# Recognizing a phosphopantetheine-binding protein with an antibody Fv

A small helical protein with both oily and charged side chains on its surface poses a double problem: a partner must shield the hydrocarbon from water without leaving the neighbouring polar groups unpaired. Here the target was a phosphopantetheine-binding protein from Actinomycetes, or possibly one domain of it, and the binder was an antibody Fv.

Target sequence: MPTELSAGVLEERLAGMFAELLGLSEVGPEDDFFALGGHSLTAGRLIGRIRSELDVELSLLDFFDGPTVRELSVLLCAQRQPSD

Starting design: VH: EVQLQQSGPELVQPGASVKISCKTSGYTYNIKAIHWVKQSHGKSLEWIGGIDLSDGWTSYKQSFKDKATLTVDKSSSTAYMELNSLTSEDSAVYYCATDDQAYWGQGTLVTVSA VL: DILLTQSPAILSVSPGERVSFSCRASQSISSALHWFQQRINGSPRLLIEYASSLASGIPSRFSGSGSGTDFTLTINSVESEDIADYYCQQLIQIPKTFGSGTKLEIK

The two are predicted to dock like this:
């Protein structure tokens, strides 16, 4: 039962990544990456980090359409979970 | 208000290197990143790469990874682009721009003599 | 890389006419597209942000529309100062790419 990779777990990990890349102490699930001061280069850094740590390849399109922590966690959860 | 002032035109020999500067000024705007753009004579604009001014992290278009090197000097508010191993194909106007692209430098003409 | 195809290459119109510029993306870019004006010997000037938002200081005769793959820049009444090249640029994928441009000529 791979509950460690649920949407909630991914939310917490993604919020941490947003905070680190944007230099913030705390980021919530509804916080928008670009509204928090992100830009095209920091989005690219986040995509690279997600690839290396979570083994998921995203594009900037994925960010543009759903740039909050929660939106990305749902996307990643759907992509990572194999069918049982 | 926000201004990006680029260094002047360069006439160089094939195989040489050139370093273009882009000095930012204006206190009413928080510039987070600088992007560089190439425009060959009579052609469209081509993104070269960008640099995060806070920590110097860079991203490049693949075709420019071995051609261009982006740096920043925070103490002088100046971004730099170095182009190496110049050929006639590198002759162009080079622009710097802010990340939101609302502000652009005046352009730097680089001419590589044959 | 995402390709942006601008058509036509040249638009020739009379002052006061309405003109539209086309930009087509090779894949969906949602609304992540900017429009730029470049006058002769000038730097690019941001006109439209994110397909439809007018940039600061840009006259209201300029407007943008579209989403996905097909985008339009419109000047509703062309003035002589609008003689320039016009470029679209996608912002969703690195490397950021520009279209080939459309030259606007008066008469």
């Amino acid at each position: 039962m791979p509950t460690e990779l649920s949407a909630g777990v991914l939310e917490e990990r993604l919020a941490g990544m947003f905070a680190e890349l944007l230099g913030l102490s705390e980021v919530g699930p509804e916080d928008d990456f670009f509204a928090l001061g992100g830009h095209s280069l920091t989005a690219g850094r986040l995509i690279g980090r997600i690839r290396s740590e979570l083994d998921v390849e995203l594009s900037l399109l994925d960010f543009f359409d759903g740039p909050t922590v929660r939106e990305l966690s749902v996307l990643l959860c759907a992509q990572r979970q194999p069918s049982d | 208000e926000v201004q990006l002032q680029q260094s002047g035109p360069e006439l160089v020999q094939p195989g040489a290197s050139v370093k273009i500067s882009c000095k930012t000024s204006g206190y009413t705007y928080n510039i987070k990143a600088i992007h560089w753009v190439k425009q060959s004579h009579g052609k469209s604009l081509e993104w070269i790469g960008g640099i995060d001014l806070s920590d110097g992290w860079t991203s490049y278009k693949q075709s420019f990874k071995d051609k261009a090197t982006l740096t920043v000097d925070k103490s002088s508010s100046t971004a730099y682009m170095e182009l190496n191993s110049l050929t006639s194909e590198d002759s162009a106007v080079y622009y710097c721009a802010t990340d939101d692209q609302a502000y652009w430098g005046q352009g730097t003409l680089v001419t590589v003599s044959a | 890389d995402i390709l942006l195809t601008q058509s036509p290459a040249i638009l020739s119109v009379s002052p006061g006419e309405r003109v539209s510029f086309s930009c087509r993306a090779s894949q969906s870019i949602s609304s992540a597209l900017h429009w730029f004006q470049q006058r002769i010997n000038g730097s690019p000037r941001l006109l439209i942000e994110y397909a439809s938002s007018l940039a600061s200081g840009i006259p209201s005769r300029f407007s943008g529309s579209g989403s996905g793959t097909d985008f339009t820049l419109t000047i509703n009444s062309v003035e002589s100062e609008d003689i320039a090249d016009y470029y679209c640029q996608q912002l969703i994928q690195i490397p950021k790419t520009f279209g080939s441009g459309t030259k606007l000529e008066i008469k």

All structures and binding changes came from a model's prediction of each variant's interface, not from measurement. A script chose the mutations and applied each pair to the running best. Residues marked heavy or light belong to the antibody, and all others to the target. Numbering is sequential along each chain.

## Trial 1

Heavy Asp52His and heavy Trp57Glu both altered CDR-H2. The starting design had no dependable placement on the target, so neither original residue had assignable contacts. The variant was predicted to bind more weakly and was dropped. Its placement was also uncertain, leaving the decline unexplained.

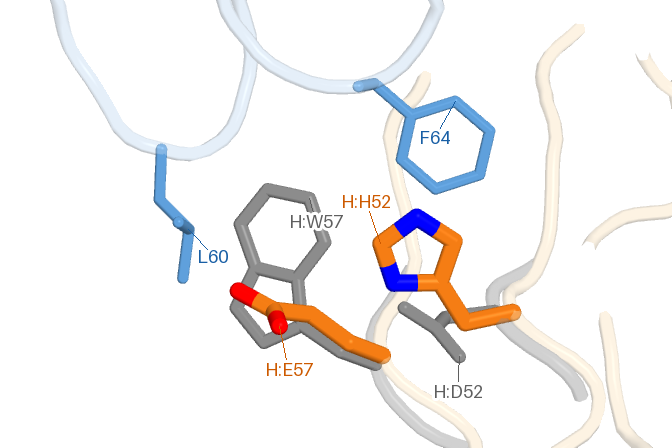
Heavy Asp52His and heavy Trp57Glu with target Leu60 and Phe64, the old binder overlaid on the new pose (old side chains gray, new ones orange, target residues blue). Dashes in these pictures mark polar contacts in a single prediction; a bond that most other predictions lack is treated as absent in the text.

## Trial 2

Heavy Lys32Arg in CDR-H1 and light Lys96Asn in CDR-L3 replaced two lysines whose contacts were likewise unknown. The result was a better predicted binder and became the running best.

Heavy Arg32 hydrogen-bonded to the backbone of Leu21 and lay against Leu22, while light Asn96 grazed Ser40. Arginine's broad guanidinium group may have engaged the backbone better than lysine's amine, although removing the light-chain charge could also have helped.

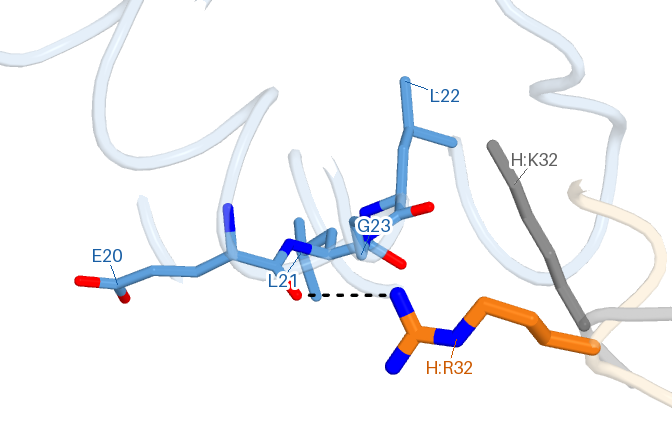
Heavy Lys32Arg beside target Glu20, Leu21, Leu22 and Gly23, with the old binder overlaid on the new pose.

## Trial 3

Light Ile92Leu and light Ile94Thr changed CDR-L3. The first isoleucine had rested on Leu60, Leu61 and Phe64, and the second had no consistent partner. This design was predicted to bind more tightly, and both mutations were carried forward.

Light Leu92 covered the same three residues, light Thr94 brushed Ser40, and heavy Asp100 lost its contact with His39. Leucine's branching perhaps fitted the nonpolar patch better, but the contacts offered no clear explanation.

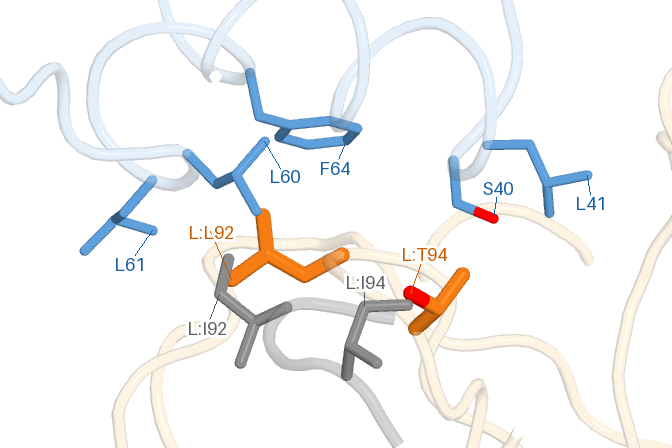
Light Ile92Leu and light Ile94Thr with target Ser40, Leu41, Leu60, Leu61 and Phe64.

## Trial 4

Heavy Trp57Gln replaced an indole lying against Leu41 and Arg45, and light Asn96Gln lengthened an amide that by now hydrogen-bonded to Ser40. The pair gave a far poorer predicted binder and was discarded. No reliable pose remained. Glutamine lacks tryptophan's broad face, and the extra methylene in light Gln96 may have misaligned the hydrogen bond.

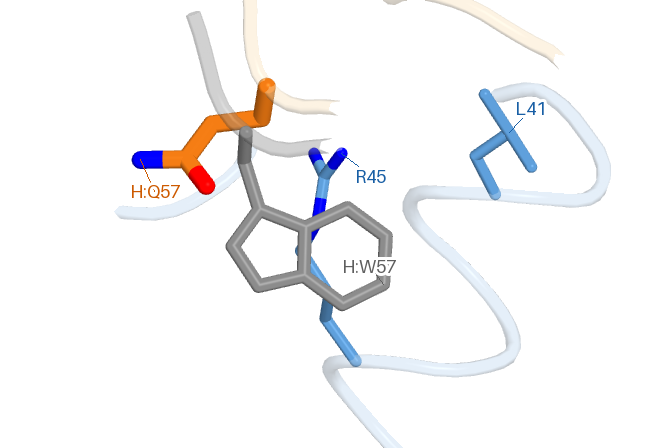
Heavy Trp57Gln beside target Leu41 and Arg45.

## Trial 5

Heavy Gly50Lys in CDR-H2 and light Ser31Tyr in CDR-L1 enlarged residues that only just reached Leu41 and Phe64, respectively. Predicted binding was much weaker, so the running best stood. The variant could not be placed with confidence. Crowding was a plausible cause, as was bringing a charge close to Leu41.

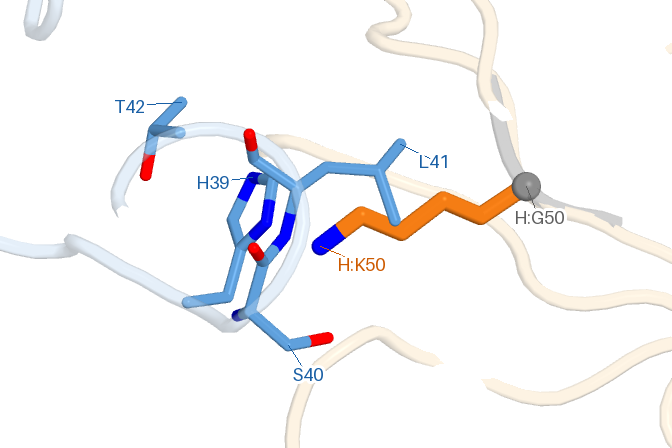
Heavy Gly50Lys, superimposed on the earlier pose, near target His39, Ser40, Leu41 and Thr42.

## Trial 6

Heavy Asp99Asn neutralized a CDR-H3 residue touching His39, while light Tyr50Leu replaced a CDR-L2 ring touching Phe64. This was a poorer predicted binder and was not kept.

Both contacts survived, and heavy Arg32 gained a hydrogen bond to the Leu21 backbone, so the contacts alone did not explain the decline. Leucine may have matched Phe64 less well than a flat aromatic ring did.

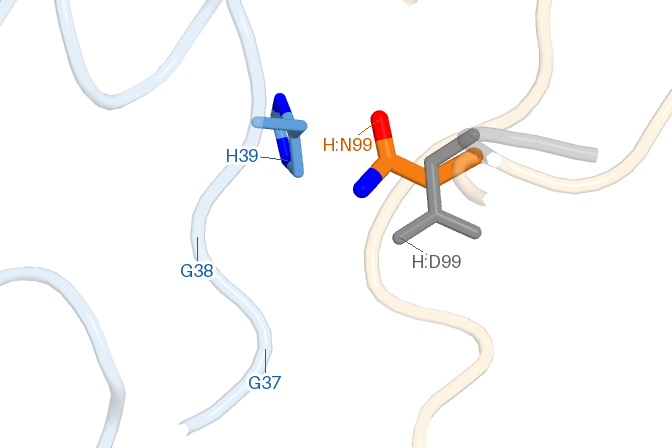
Heavy Asp99Asn with target Gly37, Gly38 and His39.

## Trial 7

Heavy Gly50Phe added a ring where glycine had skimmed Leu41, and heavy Asp52Gln replaced a carboxylate salt-bridged to Arg45. The variant was predicted to bind far more weakly and was set aside. Its pose was uncertain. Loss of the ion pair could account for this, as could a lack of room at heavy position 50, consistent with the earlier lysine variant.

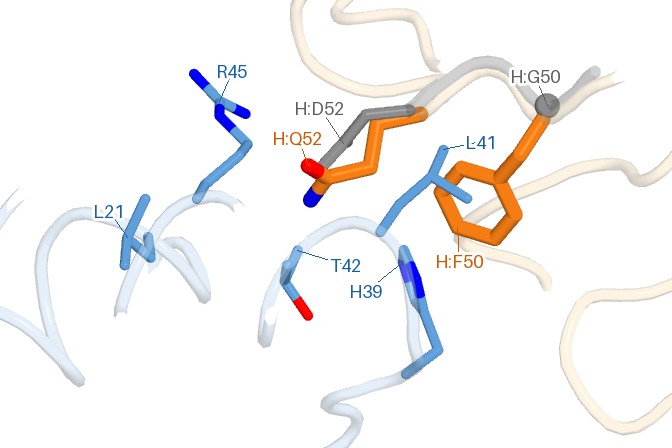
Heavy Gly50Phe and heavy Asp52Gln, superimposed on the earlier pose, near target Leu21, Leu41 and Arg45.

## Trial 8

Heavy Arg32Lys was paired with light Ala32Gly in CDR-L1. In the running best, the arginine hydrogen-bonded to the Leu22 backbone and touched Leu22 and Gly37, while the alanine met Phe64. A much poorer predicted binder resulted, and neither mutation was retained. With no trustworthy pose, the likely costs were the guanidinium's hydrogen-bonding geometry, the methyl group against Phe64, or both.

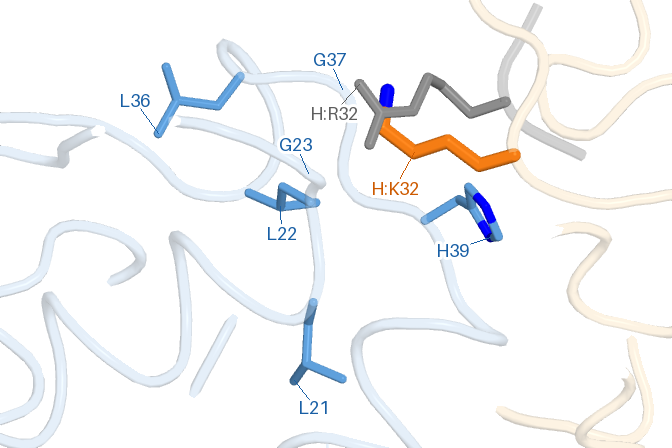
Heavy Arg32Lys among target Leu21, Leu22, Gly37 and His39.

## Trial 9

Heavy Ala33Leu enlarged a CDR-H1 residue with no steady partner. Light Ser30Asp changed a CDR-L1 serine that touched Phe64 and hydrogen-bonded to Asp65. Predicted binding weakened sharply, leaving the running best unchanged. The model settled on no clear pose. Repulsion between the new carboxylate and Asp65 was a reasonable suspect, though the leucine's effect could not be separated.

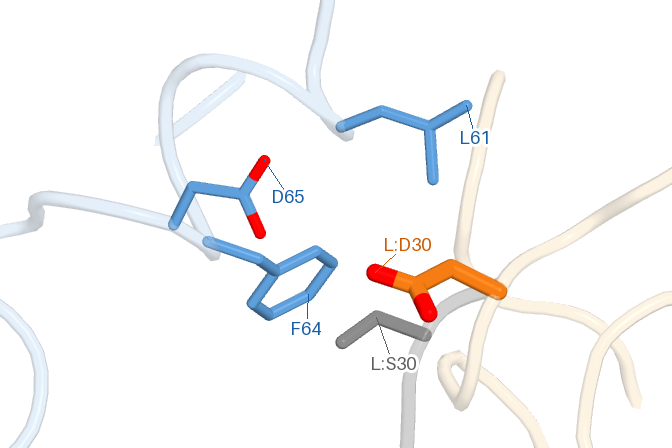
Light Ser30Asp beside target Leu61, Phe64 and Asp65.

## Trial 10

Light Ser30Trp replaced the same partner of Phe64 and Asp65, and light Leu92Gly removed the side chain covering Leu60, Leu61 and Phe64. The design was predicted to bind much more weakly and was dropped. It had no dependable pose. The pair probably added bulk where a small hydroxyl had fitted while uncovering the hydrophobic patch.

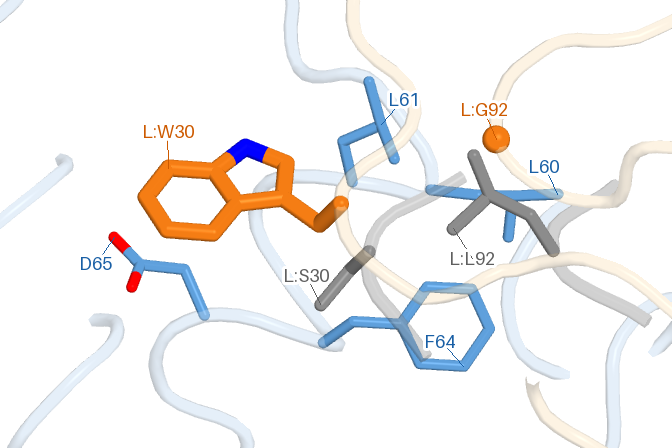
Light Ser30Trp and light Leu92Gly with target Leu60, Leu61, Phe64 and Asp65.

## Trial 11

Heavy Arg32Gln exchanged the arginine at Leu22 and Gly37 for a shorter, neutral residue, and light Ser31Met extended a serine at the edge of Phe64. The variant, a poorer predicted binder, was not adopted.

Heavy Gln32 held no steady contact, and light Met31 still only grazed Phe64. The backbone hydrogen bond had apparently been given up with nothing gained in return.

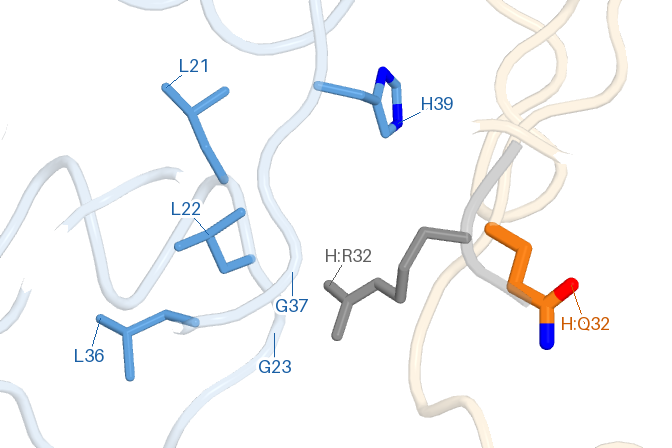
Heavy Arg32Gln near target Leu21, Leu22, Gly37 and His39.

## Trial 12

Heavy Arg32Val replaced the hydrogen-bond donor to Leu22, and heavy Trp57Glu replaced the ring on Leu41 and Arg45. The modelled binding was far weaker, and the running best remained.

Heavy Val32 touched His39, while heavy Glu57 lay against Arg45 and formed a salt bridge with it. An exposed ion pair competes with water, which may be why it did not offset the lost packing and backbone hydrogen bond.

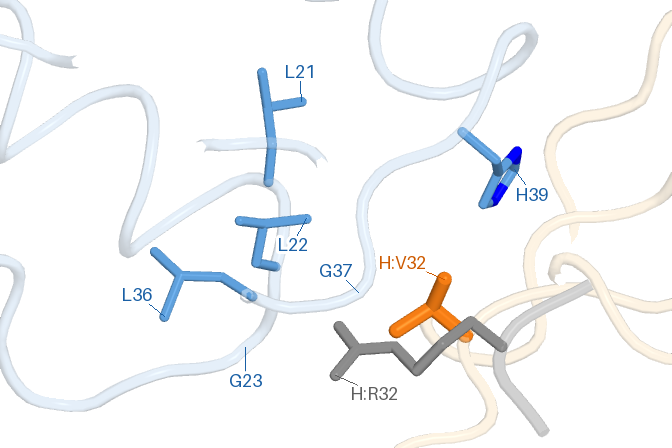
Heavy Arg32Val with target Leu21, Leu22, Gly37 and His39.

## Trial 13

Heavy Asp99Asn, at the His39 contact, was combined with light Leu92Lys, at the contact with Leu60, Leu61 and Phe64. Together they made a far poorer predicted binder, which was discarded. No pose could be trusted. Burying an ammonium group against three nonpolar side chains would be costly, although the asparagine may have contributed.

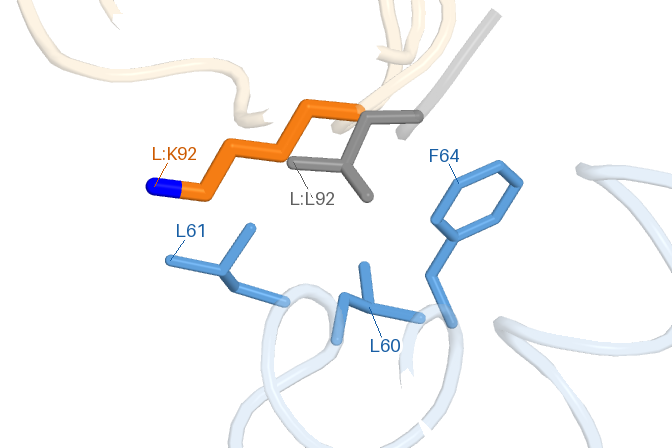
Light Leu92Lys, superimposed on the earlier pose, facing target Leu60, Leu61 and Phe64.

## Trial 14

Heavy Ala33Phe put a ring where alanine had made no lasting contact, and heavy Asp99Gly removed the side chain resting on His39. This design was predicted to bind far more tightly and became the running best.

Heavy Phe33 packed against His39, Leu41 and Thr42, while heavy Gly99 scarcely reached His39. Heavy Arg32 left Leu22, gaining a salt bridge to Glu20 and hydrogen bonds to the backbones of Glu20 and Leu21. The ring probably covered unused surface, and glycine may have made room for it, but neither mutation was tested alone.

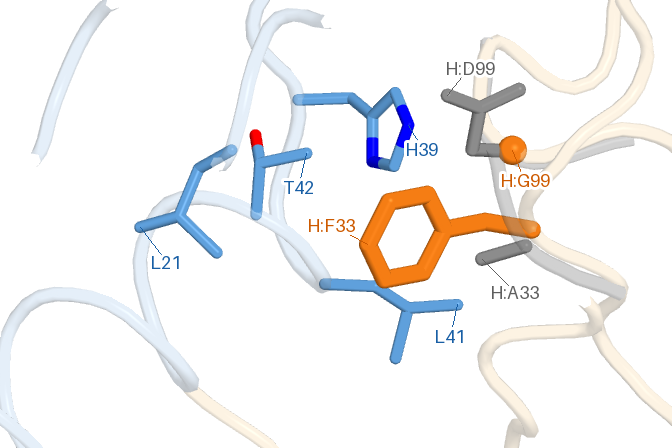
Heavy Ala33Phe and heavy Asp99Gly with target Leu21, His39, Leu41 and Thr42, the old binder overlaid on the new pose.

## Trial 15

Heavy Asp55Glu lengthened a CDR-H2 carboxylate salt-bridged to Arg45, and heavy Trp57Phe shrank the ring lying on that arginine. The variant was predicted to bind much more weakly and was not kept. Its placement was unresolved. Since both mutations preserved chemical class, reach and shape around Arg45 seemed to matter as well as charge and aromaticity.

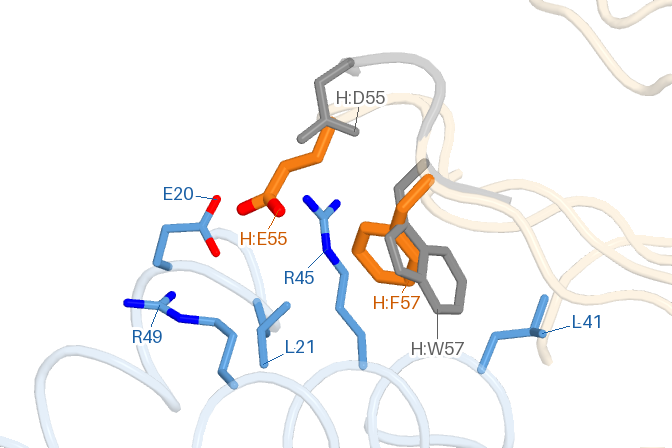
Heavy Asp55Glu and heavy Trp57Phe, superimposed on the earlier pose, near target Leu41, Arg45 and Arg49.

## Trial 16

Heavy Arg32Lys and light Ala32Gly were repeated in the new background. The arginine now engaged Glu20 and Leu21, close to the like charge of Arg45, and the alanine still met Phe64. Again the result was a far poorer predicted binder, and it was rejected. No clear pose emerged. Lysine probably could not reproduce arginine's several simultaneous bonds, though the missing methyl group remained an alternative explanation.

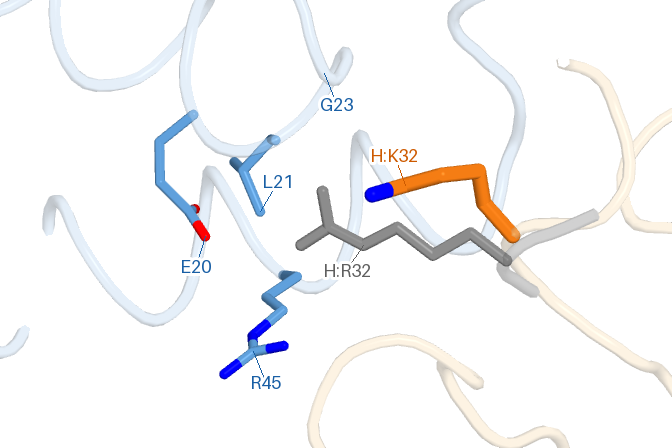
Heavy Arg32Lys, superimposed on the earlier pose, with target Glu20, Leu21, Gly23 and Arg45.

## Trial 17

Heavy Phe33Tyr added a hydroxyl to the ring on His39, Leu41 and Thr42. Light Tyr50Val shortened a residue now touching both Phe34 and Phe64. Predicted binding was weaker, and the running best held.

Heavy Tyr33 kept its packing and hydrogen-bonded to the Leu21 backbone, but heavy Arg32 lost its salt bridge to Glu20, and light Val50 had no steady partner. The hydroxyl may have disturbed the arginine, and valine was probably too short to reach the two phenylalanines.

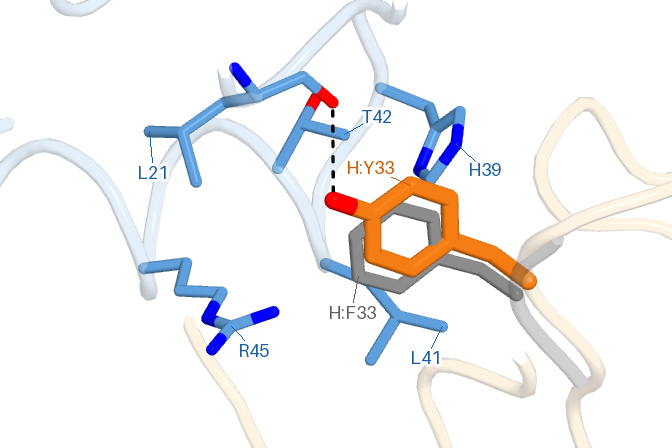
Heavy Phe33Tyr among target Leu21, His39, Leu41, Thr42 and Arg45.

## Trial 18

Heavy Gly99Lys and light Ser31Pro changed residues in glancing contact with His39 and Phe64, respectively. The design was predicted to bind far more weakly and was dropped. It could not be placed reliably. Lysine may have crowded the space around His39, and proline may have distorted CDR-L1 between two residues that packed against Phe64.

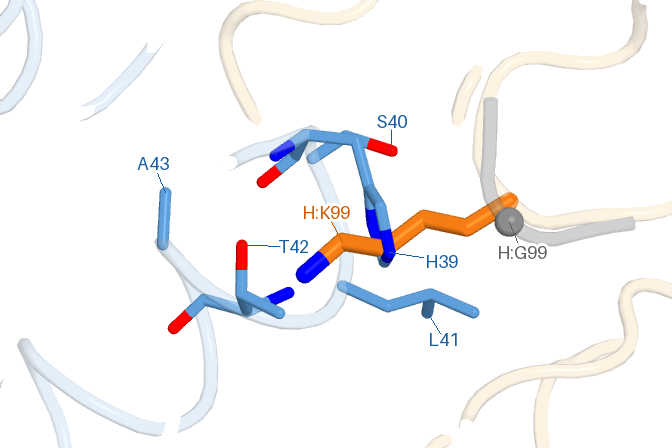
Heavy Gly99Lys, superimposed on the earlier pose, near target His39, Ser40, Leu41 and Thr42.

## The best design and what the target favored

The best design came from trial 14 and was a far better predicted binder than the start, with a confidently modelled interface. It carried Lys32Arg, Ala33Phe and Asp99Gly in the heavy chain, and Ile92Leu, Ile94Thr and Lys96Asn in the light chain.

Final design: VH: EVQLQQSGPELVQPGASVKISCKTSGYTYNIRFIHWVKQSHGKSLEWIGGIDLSDGWTSYKQSFKDKATLTVDKSSSTAYMELNSLTSEDSAVYYCATGDQAYWGQGTLVTVSA VL: DILLTQSPAILSVSPGERVSFSCRASQSISSALHWFQQRINGSPRLLIEYASSLASGIPSRFSGSGSGTDFTLTINSVESEDIADYYCQQLLQTPNTFGSGTKLEIK

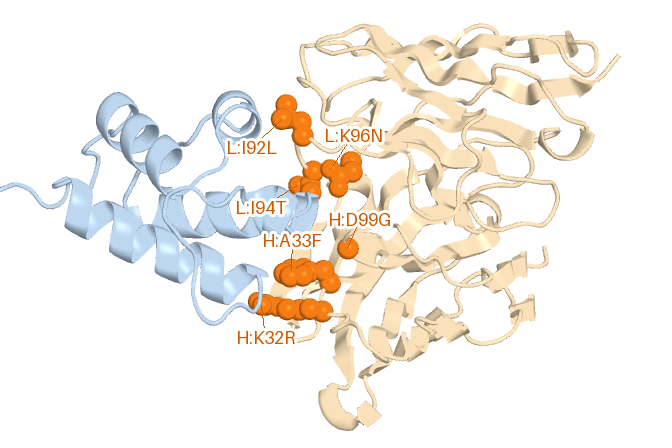
The whole final complex, with the target pale blue, the binder pale orange and the side chains that differ from the start as orange spheres.

Because mutations came in pairs, preferences at single positions remained inferences. On the heavy chain, the predictions favored arginine at 32 to engage Glu20 and the adjoining backbone, and phenylalanine at 33, together with glycine at 99, to cover His39, Leu41 and Thr42. Heavy His35 added packing on Leu41. Target Arg45 was best served by two short carboxylates, heavy Asp52 and heavy Asp55, and the broad ring of heavy Trp57.

On the light chain, the predictions favored nonpolar cover for Phe34, Leu60, Leu61 and Phe64, supplied by light Leu92, light Tyr50 and light Ala32, with light Gln93 also touching Leu60. Short, neutral polar residues completed the interface: light Ser30 hydrogen-bonded to Asp65, and light Asn96 to Ser40.

The predictions disfavored variants that put charge on the hydrophobic patch or an acid beside Asp65, added bulk at heavy 50, heavy 99, light 30 or light 31, or gave up heavy Arg32 or the contacting aromatic rings. Keeping a side chain's chemical class did not guarantee that predicted binding would hold, so length and shape appeared to count too.